# Reading a Helical Binder's Interface on a DUF1273 Domain Protein

The target is a DUF1273 domain-containing protein from Oscillospiraceae; DUF stands for "domain of unknown function". Its sequence, which may be one domain of a longer protein, is:

Target: MTDKFTVSLFGHRIIEDAQPVEQKLYELLRIIIQGNREVEFLVGRNGEFDLMVASVVRRLKKEIYSENVFLTLVLPYETAELRNNIESFENYYDSIEICEACAEQNFKSAFTARNRDMVDRSDLVIVYVKNNSGGAYQTLRYAEKNEKKIVNLYHTREYL

The site combines a helix running from Gln23 to Gly35, strand residues Phe5, Leu124 and Ile150 to Asn152, and a C-terminal stretch containing His155, Tyr159 and Leu160. It offers greasy side chains such as Ile31 and Ile32 alongside charged ones such as Glu27 and Lys149.

The binder is a 63-residue minibinder with three helices. Helices 1 and 2 face the target.

Starting binder: MDQEQVRRHLAVLGEAAGDPESPEALEELKEQFAALFEAMGVDRETFDRAFEEARREQEAAKQ

Co-folded model of the target and the binder:
């Protein structure tokens, strides 16, 4: 039985108070890693939350010595940043995916399609959504409409 | 994952969460934790028991 647990993560491009968010994310992801035989984290590279996610996953991989935790960068198209830094990216992420469904879209629609593809493949969606606007908010709404299991770190932070 | 493991994780999450400001806030927090553990295959009855145990332990620790 293949029991890969897939988590997609989305958040705002700017995080005003990153330290508490990072600590909560760390604890949440550690529990997910410890509770599953194999875990894949799907993340973009569109702002501060996405970068925080990647950093936390890499830290946990070192601390837990996990051969069964995978950090996957999902892009809507090949970016100049990727093209110009391919070796660095391949050292940083365990896998890099270009979303083929997104190739038939304009740039704005490409990110929406990328996000929906990530949600569709996930067992759990983690978001950091404070504002009722923006791409992360739209993705949260999509995940809710499709009855995905969701944790919003802003909501949890508000009550913490 | 069994009930005891869930309880231990909830204690960690709950310690970081602090005290909810209202019964509604507590229920919202519970539902988010439920979503997490249900996604990982824990049935709701097991989660509910573990959550109640973790809450009692948290309250007892404040005495």
């Amino acid at each position: 039985m293949t029991d890969k647990f897939t988590v997609s993560l989305f958040g705002h491009r700017i995080i005003e108070d990153a330290q508490p968010v990072e600590q909560k994310l760390y604890e949440l992801l550690r529990i997910i890693i410890q509770g599953n035989r194999e875990v894949e984290f799907l993340v973009g590279r569109n702002g501060e939350f996405d970068l925080m996610v990647a950093s936390v996953v890499r830290r946990l991989k070192k601390e837990i010595y996990s051969e069964n935790v995978f950090l996957t960068l999902v892009l809507p198209y090949e970016t100049a940043e990727l093209r110009n830094n391919i070796e660095s990216f391949e050292n940083y992420y365990d896998s890099i995916e270009i979303c083929e469904a997104c190739a038939e879209q304009n740039f704005k629609s490409a990110f929406t399609a990328r996000n929906r593809d990530m949600v569709d493949r996930s067992d759990l969606v983690i978001v950091y959504v404070k504002n009722n606007s923006g791409g992360a908010y739209q993705t949260l709404r999509y995940a809710e409409k499709n009855e995905k299991k969701i944790v919003n770190l802003y909501h949890t932070r508000e009550y913490l | 994952m069994d009930q005891e493991q869930v309880r231990r994780h909830l204690a960690v999450l709950g310690e970081a969460a602090g005290d909810p400001e209202s019964p509604e806030a507590l229920e919202e927090l519970k539902e988010q934790f439920a979503a997490l553990f249900e996604a990982m295959g824990v049935d709701r009855e097991t989660f509910d028991r573990a959550f109640e145990e973790a809450r009692r332990e948290q309250e007892a620790a404040k005495q």

Every structure and every verdict on binding here is computed, not measured.

Each design is compared with the reference, meaning the best design so far. Try to answer each question before reading on.

## Helices 1 and 2 over the Ile31 helix and the strands

Q: Would a design with glutamine 32 to histidine and phenylalanine 37 to tyrosine, both on helix 2, be preferred over the reference?

A: No, the reference is predicted to bind far better, and it stays. In the reference, the binder's Gln32 side chain hydrogen-bonds to the backbone of target Asn152 and packs against Val151, while the binder's Phe37 packs against target Ile31. The new design gives no reliable modelled arrangement, so its contacts cannot be read. Tyrosine's added polar group may suit greasy Ile31 poorly, but the pair does not show which substitution matters.

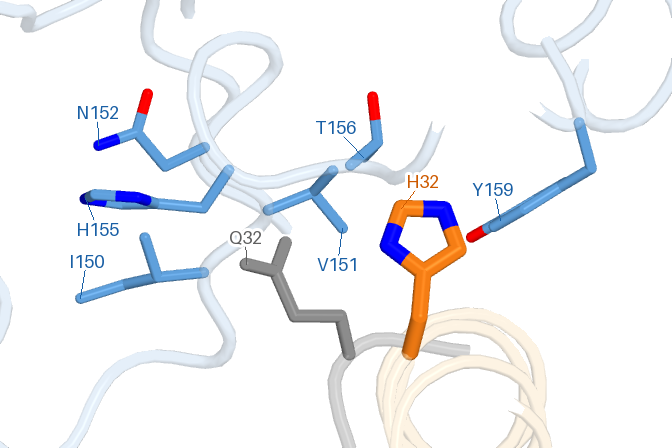
Glutamine 32 to histidine, with the old side chain in gray, the new one in orange and target residues, including Val151 and Asn152, in blue. Here and below, any dashes link polar atoms that lie close in one sampled model; only those that persist from model to model count as bonds in the text.

Q: What verdict would you give histidine 9 to asparagine on helix 1 together with phenylalanine 33 to alanine on helix 2?

A: Favourable; predicted binding goes up, and this design becomes the reference. The contacts do not explain why. The binder's residue 9 packs against target Ile31 both before and after, and residue 33 has no steady target contact in either form. The gain belongs to the pair.

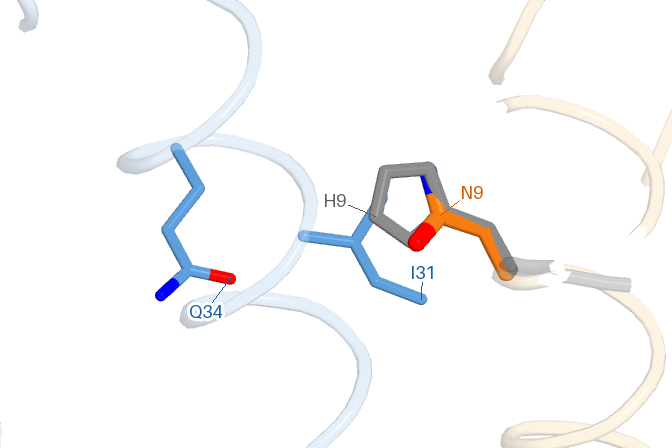
Histidine 9 to asparagine, shown near target residues Ile31 and Gln34.

Q: Is predicted binding preserved, improved or reduced by alanine 35 to isoleucine and phenylalanine 37 to valine on helix 2?

A: Reduced, and by a large margin; the reference stands. There, the binder's Ala35 lies against target Lys149 and its Phe37 against Ile31. With both substitutions the model no longer settles on a trustworthy placement. Valine is smaller than phenylalanine and may cover Ile31 less well, though the bulkier isoleucine could equally be at fault.

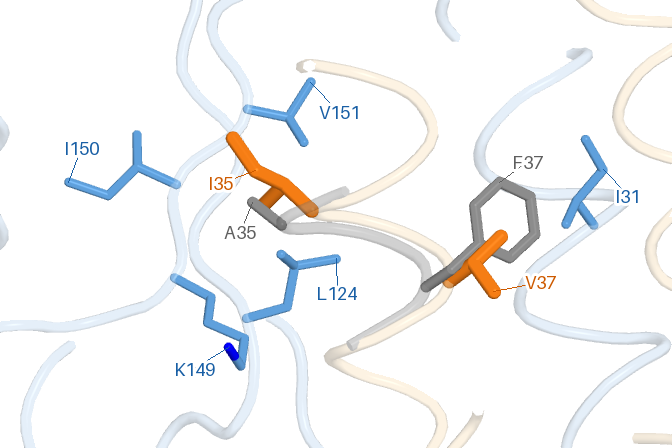
Alanine 35 to isoleucine and phenylalanine 37 to valine, with target residues including Ile31, Lys149 and Val151.

Q: Before leucine 13 to phenylalanine (helix 1) and lysine 62 to arginine (helix 3) go on the order sheet, do they hurt binding?

A: Yes, binding is predicted to suffer, so the reference is kept. The binder's Leu13 packs against target Glu27 and Ile31; Phe13 keeps Ile31 but loses Glu27. Residue 62 has no steady target contact in either form. The larger aromatic ring may fit less well here, an inference that leaves the share of residue 62 open.

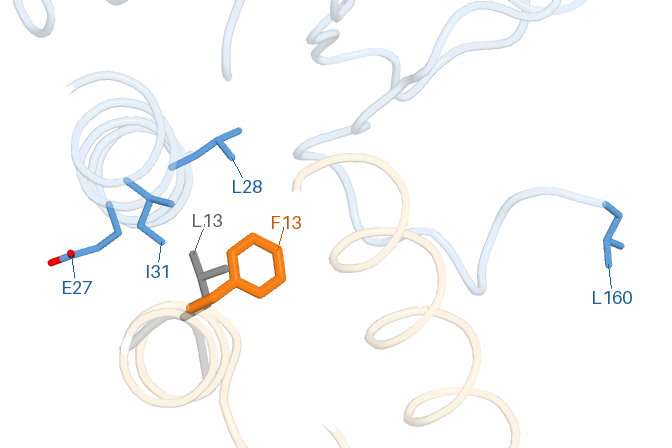
Leucine 13 to phenylalanine, with target residues Glu27, Leu28, Ile31 and Leu160.

## The Gln23 to Glu27 stretch and the third helix

Q: Would a design with alanine 16 to leucine, on helix 1, be preferred over the reference?

A: Yes, it is predicted to bind better, and it becomes the new reference. The binder's Ala16 makes no steady target contact, whereas Leu16 packs against target Gln23 and Glu27. The longer side chain probably covers the carbon-rich parts of these two residues. Because this substitution is made alone, the predicted gain is its own.

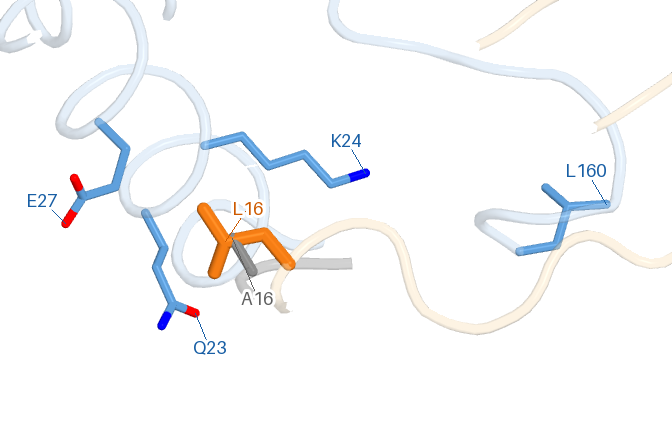
Alanine 16 to leucine, with target residues Gln23, Lys24, Glu27 and Leu160.

Q: What verdict would you give glutamate 53 to arginine, on helix 3?

A: Neutral; predicted binding is flat, and the reference stays. The binder's residue 53 has no steady target contact as either glutamate or arginine. Even a full reversal of charge probably matters little at a position that does not meet the target.

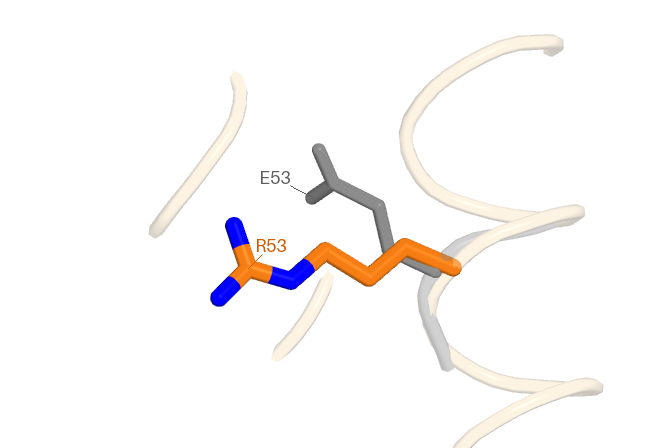
Glutamate 53 to arginine, with no target residue close enough to be drawn.

## The centre of helix 2

Q: Is predicted binding preserved, improved or reduced when phenylalanine 37 becomes methionine?

A: Reduced, so the reference is not replaced. The binder's Phe37 packs against target Ile31, but Met37 makes only slight contact with it. The binder's Ala17, on helix 1, also loses its packing against target Tyr159. Methionine is greasy but not aromatic, so the flat ring of phenylalanine is probably part of what suits Ile31. This substitution is tested alone, so the loss can be traced to it.

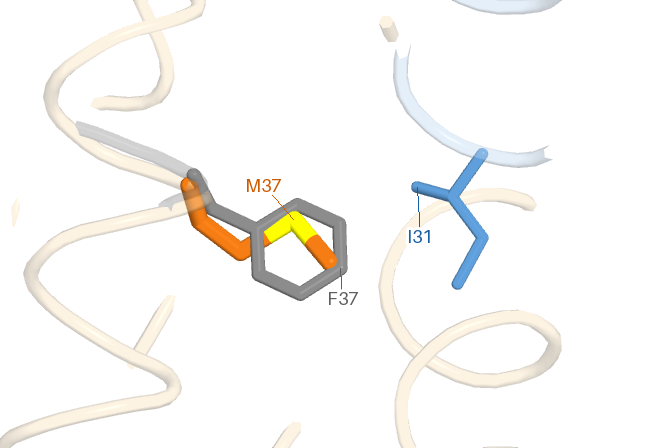
Phenylalanine 37 to methionine, beside target residue Ile31.

Q: Does pairing valine 12 to histidine (helix 1) with methionine 40 to tryptophan (helix 2) hurt binding?

A: Yes, predicted binding suffers badly, and the reference remains. Its Val12 packs against target Glu27, and its Met40 against Phe5 and Ile32. The altered design has no dependable predicted pose. Tryptophan is much bulkier than methionine and may be too large for its place, but the histidine could also contribute.

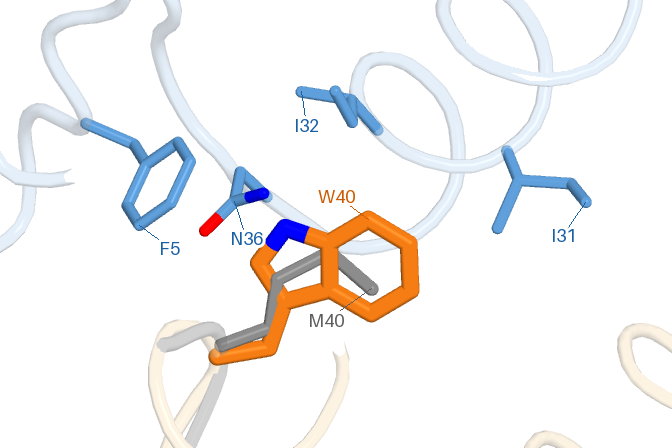
Methionine 40 to tryptophan, with target residues Phe5, Ile31, Ile32 and Asn36.

## The loop facing Tyr159 and the outer faces

Q: Would glycine 14 to leucine (helix 1) with glutamate 21 to proline (the loop before helix 2) be preferred over the reference?

A: Yes, this design is predicted to bind better and is carried forward as the reference. The binder's Glu21 packs against target Arg157 and Glu158; Pro21 packs against Tyr159 instead. Residue 14 has no steady target contact before or after. Proline against an aromatic ring is a plausible source of the gain, but the two substitutions are not separated.

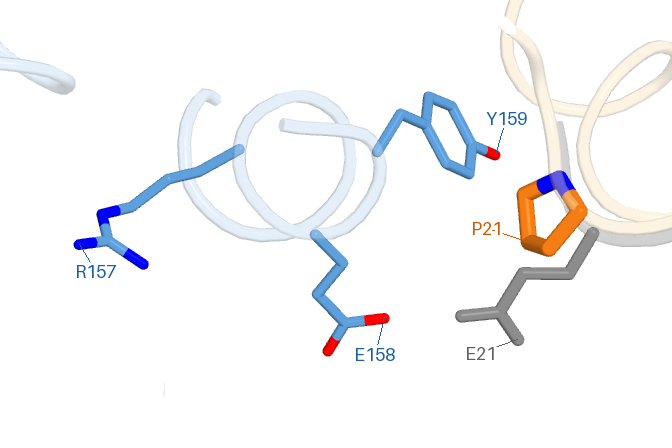
Glutamate 21 to proline, with target residues Arg157, Glu158 and Tyr159.

Q: What verdict would you give aspartate 2 to threonine, near the start of the chain, with leucine 26 to valine on helix 2?

A: Neutral; predicted binding is about level, and the reference holds. Neither position has a steady target contact in either form. Elsewhere, the binder's Asn9 gains a hydrogen bond to target Arg30, Leu13 gains packing on Leu28, and Glu28 gains a hydrogen bond to His155, while Leu36 loses its packing on Leu28. These shifts bring no clear predicted benefit.

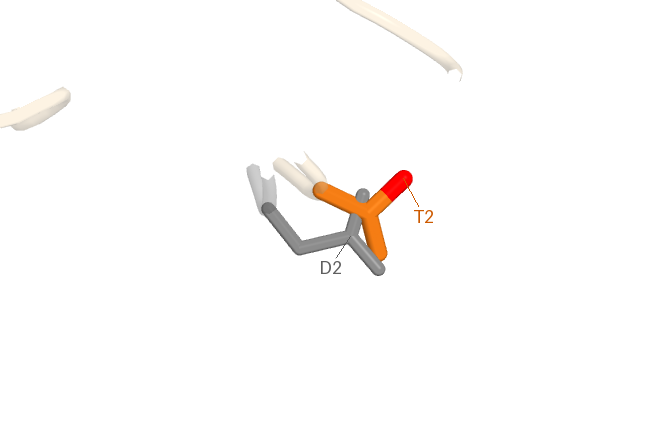
Aspartate 2 to threonine, with no target residue near enough to be drawn.

Q: Is predicted binding preserved, improved or reduced by glutamate 15 to lysine (helix 1) and glutamine 58 to methionine (helix 3)?

A: Preserved, with the reference unchanged. The binder's residues 15 and 58 lack steady target contacts both before and after. That probably explains why changes in charge and polarity pass with so little effect.

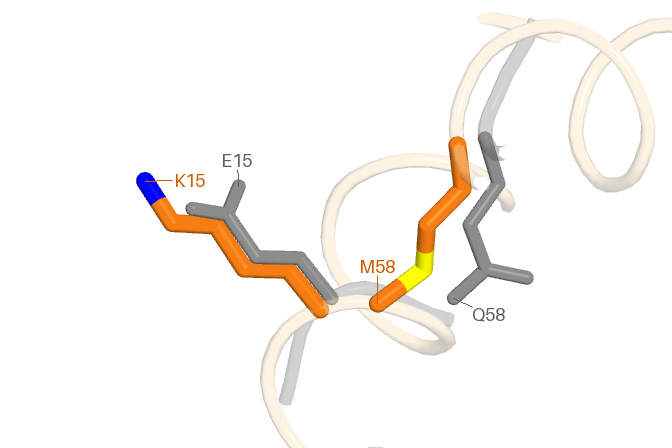
Glutamate 15 to lysine and glutamine 58 to methionine, with no target residue close enough to be drawn.

## Helix 2 over Leu28 and Ile32, helix 1 over Gln23

Q: Glutamate 28 to alanine and leucine 36 to lysine, both on helix 2: do they hurt binding?

A: Yes, binding is predicted to drop, and the reference stays. The binder's Glu28 has only marginal contact with target His155 and Tyr159, and Ala28 has none that lasts. Leu36 packs against target Leu28 and Ile32; Lys36 instead forms a salt bridge with Glu27, and the whole binder sits differently. One new charge pair probably does not repay the lost greasy contact, although the pair of substitutions cannot be split.

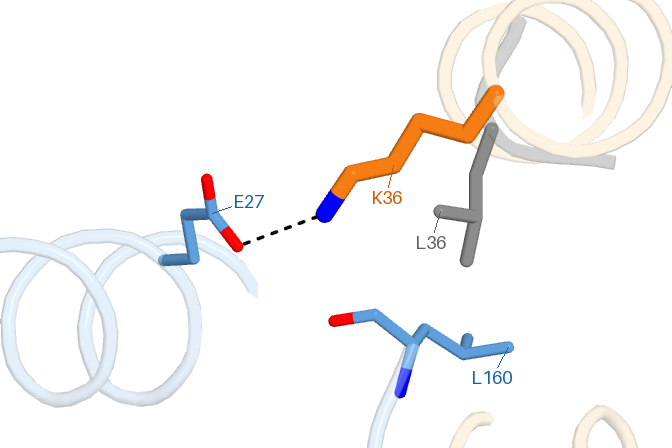
Leucine 36 to lysine, with the old binder laid onto the new pose and target residues Glu27 and Leu160 drawn.

Q: Would leucine 16 to tyrosine (helix 1) with proline 21 to valine (the loop) be preferred over the reference?

A: No, the reference is predicted to bind better. Its Leu16 packs against target Gln23, Lys24 and Glu27, while Tyr16 keeps only Gln23 and Glu27. Its Pro21 packs against Tyr159, but Val21 has just a faint contact with Glu158 and Tyr159. The neighbouring binder residue Pro20 picks up packing on Tyr159, yet this does not appear to compensate. Both positions lose some contact, so neither can be singled out.

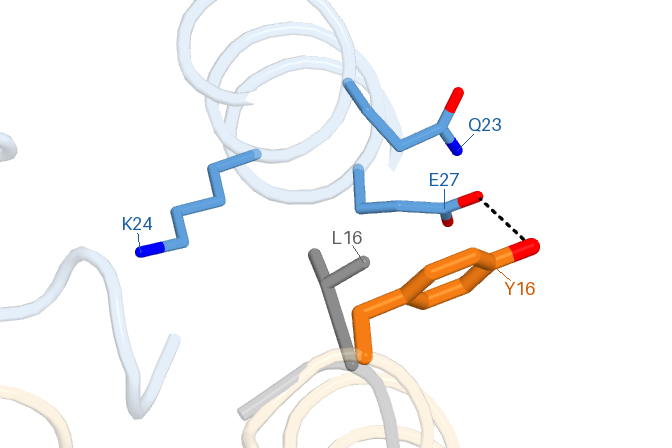
Leucine 16 to tyrosine, with target residues Gln23, Lys24 and Glu27.

Q: What verdict would you give glutamate 15 to lysine on its own?

A: Neutral; predicted binding stays flat, and so does the choice of reference. The binder's residue 15 makes no steady target contact in either form. Tested alone, it shows that this charge reversal is tolerated, probably because the side chain is away from the target.

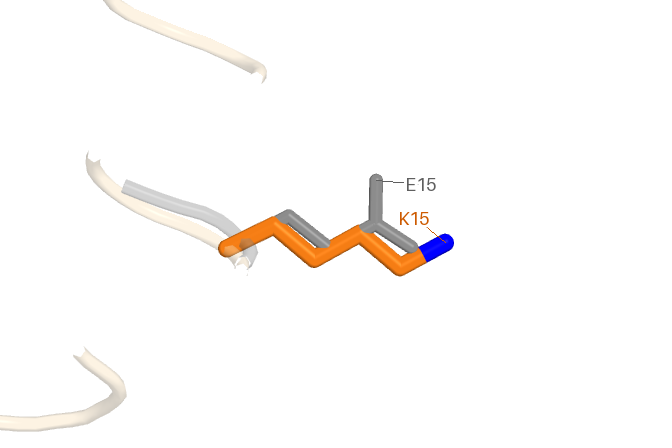
Glutamate 15 to lysine alone, with no target residue close enough to be drawn.

## Helix 3, then the Tyr159 and Glu27 contacts

Q: Is predicted binding preserved, improved or reduced by phenylalanine 47 to valine, on helix 3?

A: Preserved; the reference stands. The binder's residue 47 has no steady target contact as phenylalanine or valine. Pro21 gains packing on target Leu160, but that extra contact brings no clear predicted advantage.

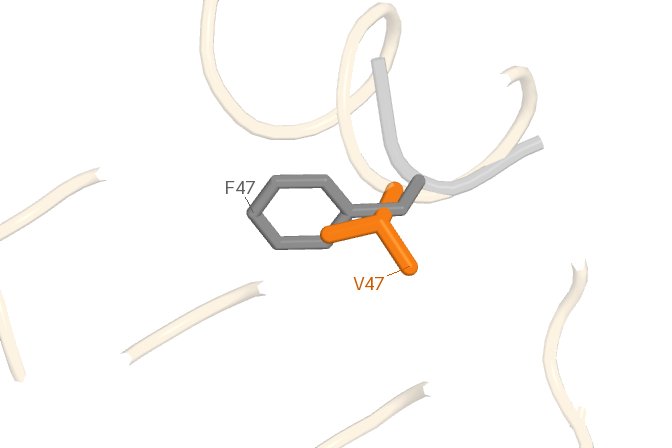
Phenylalanine 47 to valine, with no target residue near enough to be drawn.

Q: Do aspartate 19 to isoleucine (the loop) and alanine 25 to lysine (helix 2) hurt binding?

A: No, they are predicted to be essentially neutral, and the reference is retained. The binder's residue 19 has only a slight contact with target Tyr159 in either form. Residue 25 keeps both its packing on Tyr159 and the hydrogen bond from its own backbone to that residue. Lys25 adds a salt bridge with target Glu158, as opposite charges allow, but a surface charge pair may add little overall.

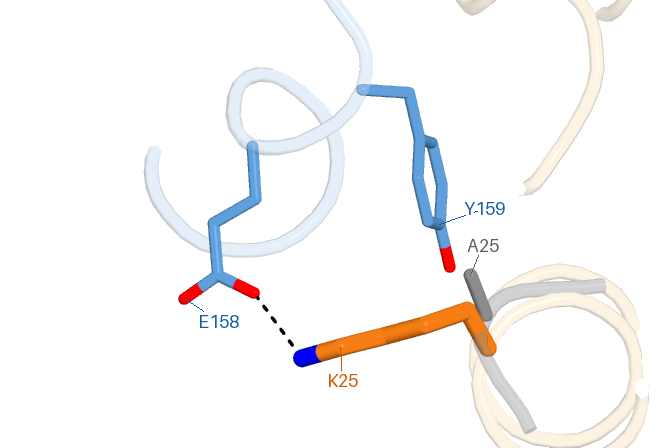
Alanine 25 to lysine, with target residues Glu158 and Tyr159.

Q: Would valine 12 to serine with leucine 13 to methionine, both on helix 1, be preferred over the reference?

A: No; neither is predicted to bind better, so the reference stays. The binder's Val12 packs against target Glu27, and Ser12 hydrogen-bonds to it instead. Residue 13 packs against Ile31 as leucine or methionine, and Asn9 gains a hydrogen bond to Arg30. Exchanging one kind of contact for another probably leaves the balance unchanged.

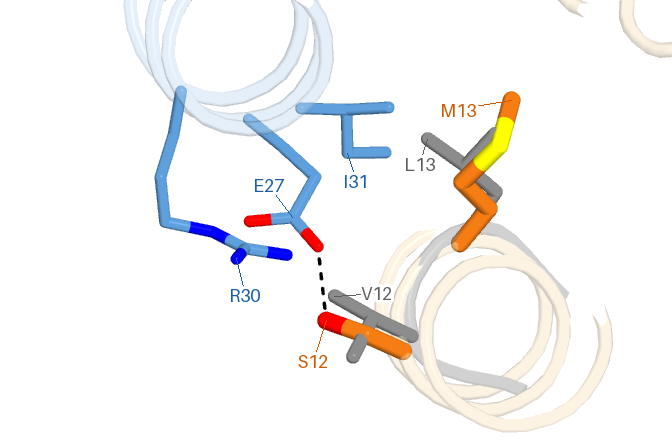
Valine 12 to serine and leucine 13 to methionine, with target residues Glu27, Arg30 and Ile31.

## The whole interface

The overall best is the reference carrying Asn9, Leu14, Leu16, Pro21 and Ala33. It is predicted to bind far better than the starting design, with a confident modelled interface.

Final binder: MDQEQVRRNLAVLLELAGDPPSPEALEELKEQAAALFEAMGVDRETFDRAFEEARREQEAAKQ

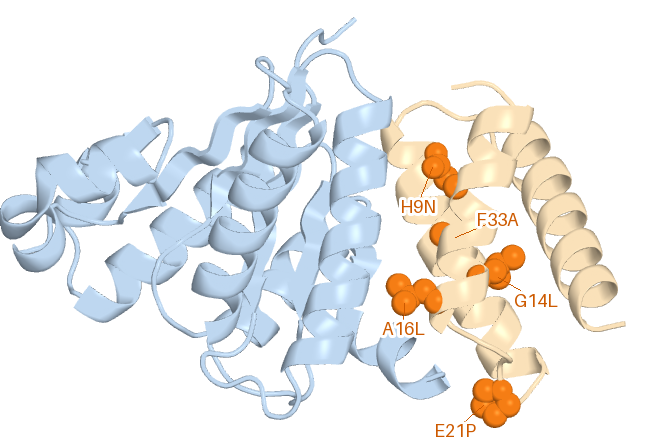
The whole final complex, with the target in pale blue, the binder in pale orange and the side chains that differ from the start as orange spheres.

## What this target wants from a binder

The predictions favor a greasy surface over the target's Ile31 helix. Binder position 37 wants phenylalanine: methionine alone weakens predicted binding, and the designs with tyrosine or valine also fall, though each has a second substitution. Position 36 appears to want leucine over Leu28 and Ile32, and position 40 methionine against Phe5 and Ile32; lysine and tryptophan there appear only in weaker, paired designs.

On helix 1, leucine at position 16 is clearly favored over alanine. Position 13 suits leucine and seems to accept methionine, while phenylalanine is doubtful. Position 12 can probably be valine or serine beside Glu27. Near Tyr159, proline at position 21 looks favorable, and position 25 tolerates alanine or lysine.

Some polar contacts are worth keeping. Gln32 reaches the backbone of Asn152, and Glu38 forms a salt bridge with Lys149. Small Ala39 packs among Phe5, Leu124 and Lys149.

What to avoid, on these predictions, is giving up greasy contact for a lone charge, or adding bulk to a position that already packs well. Positions facing away from the target, such as 15, 47 and 53, offer freedom but little predicted gain.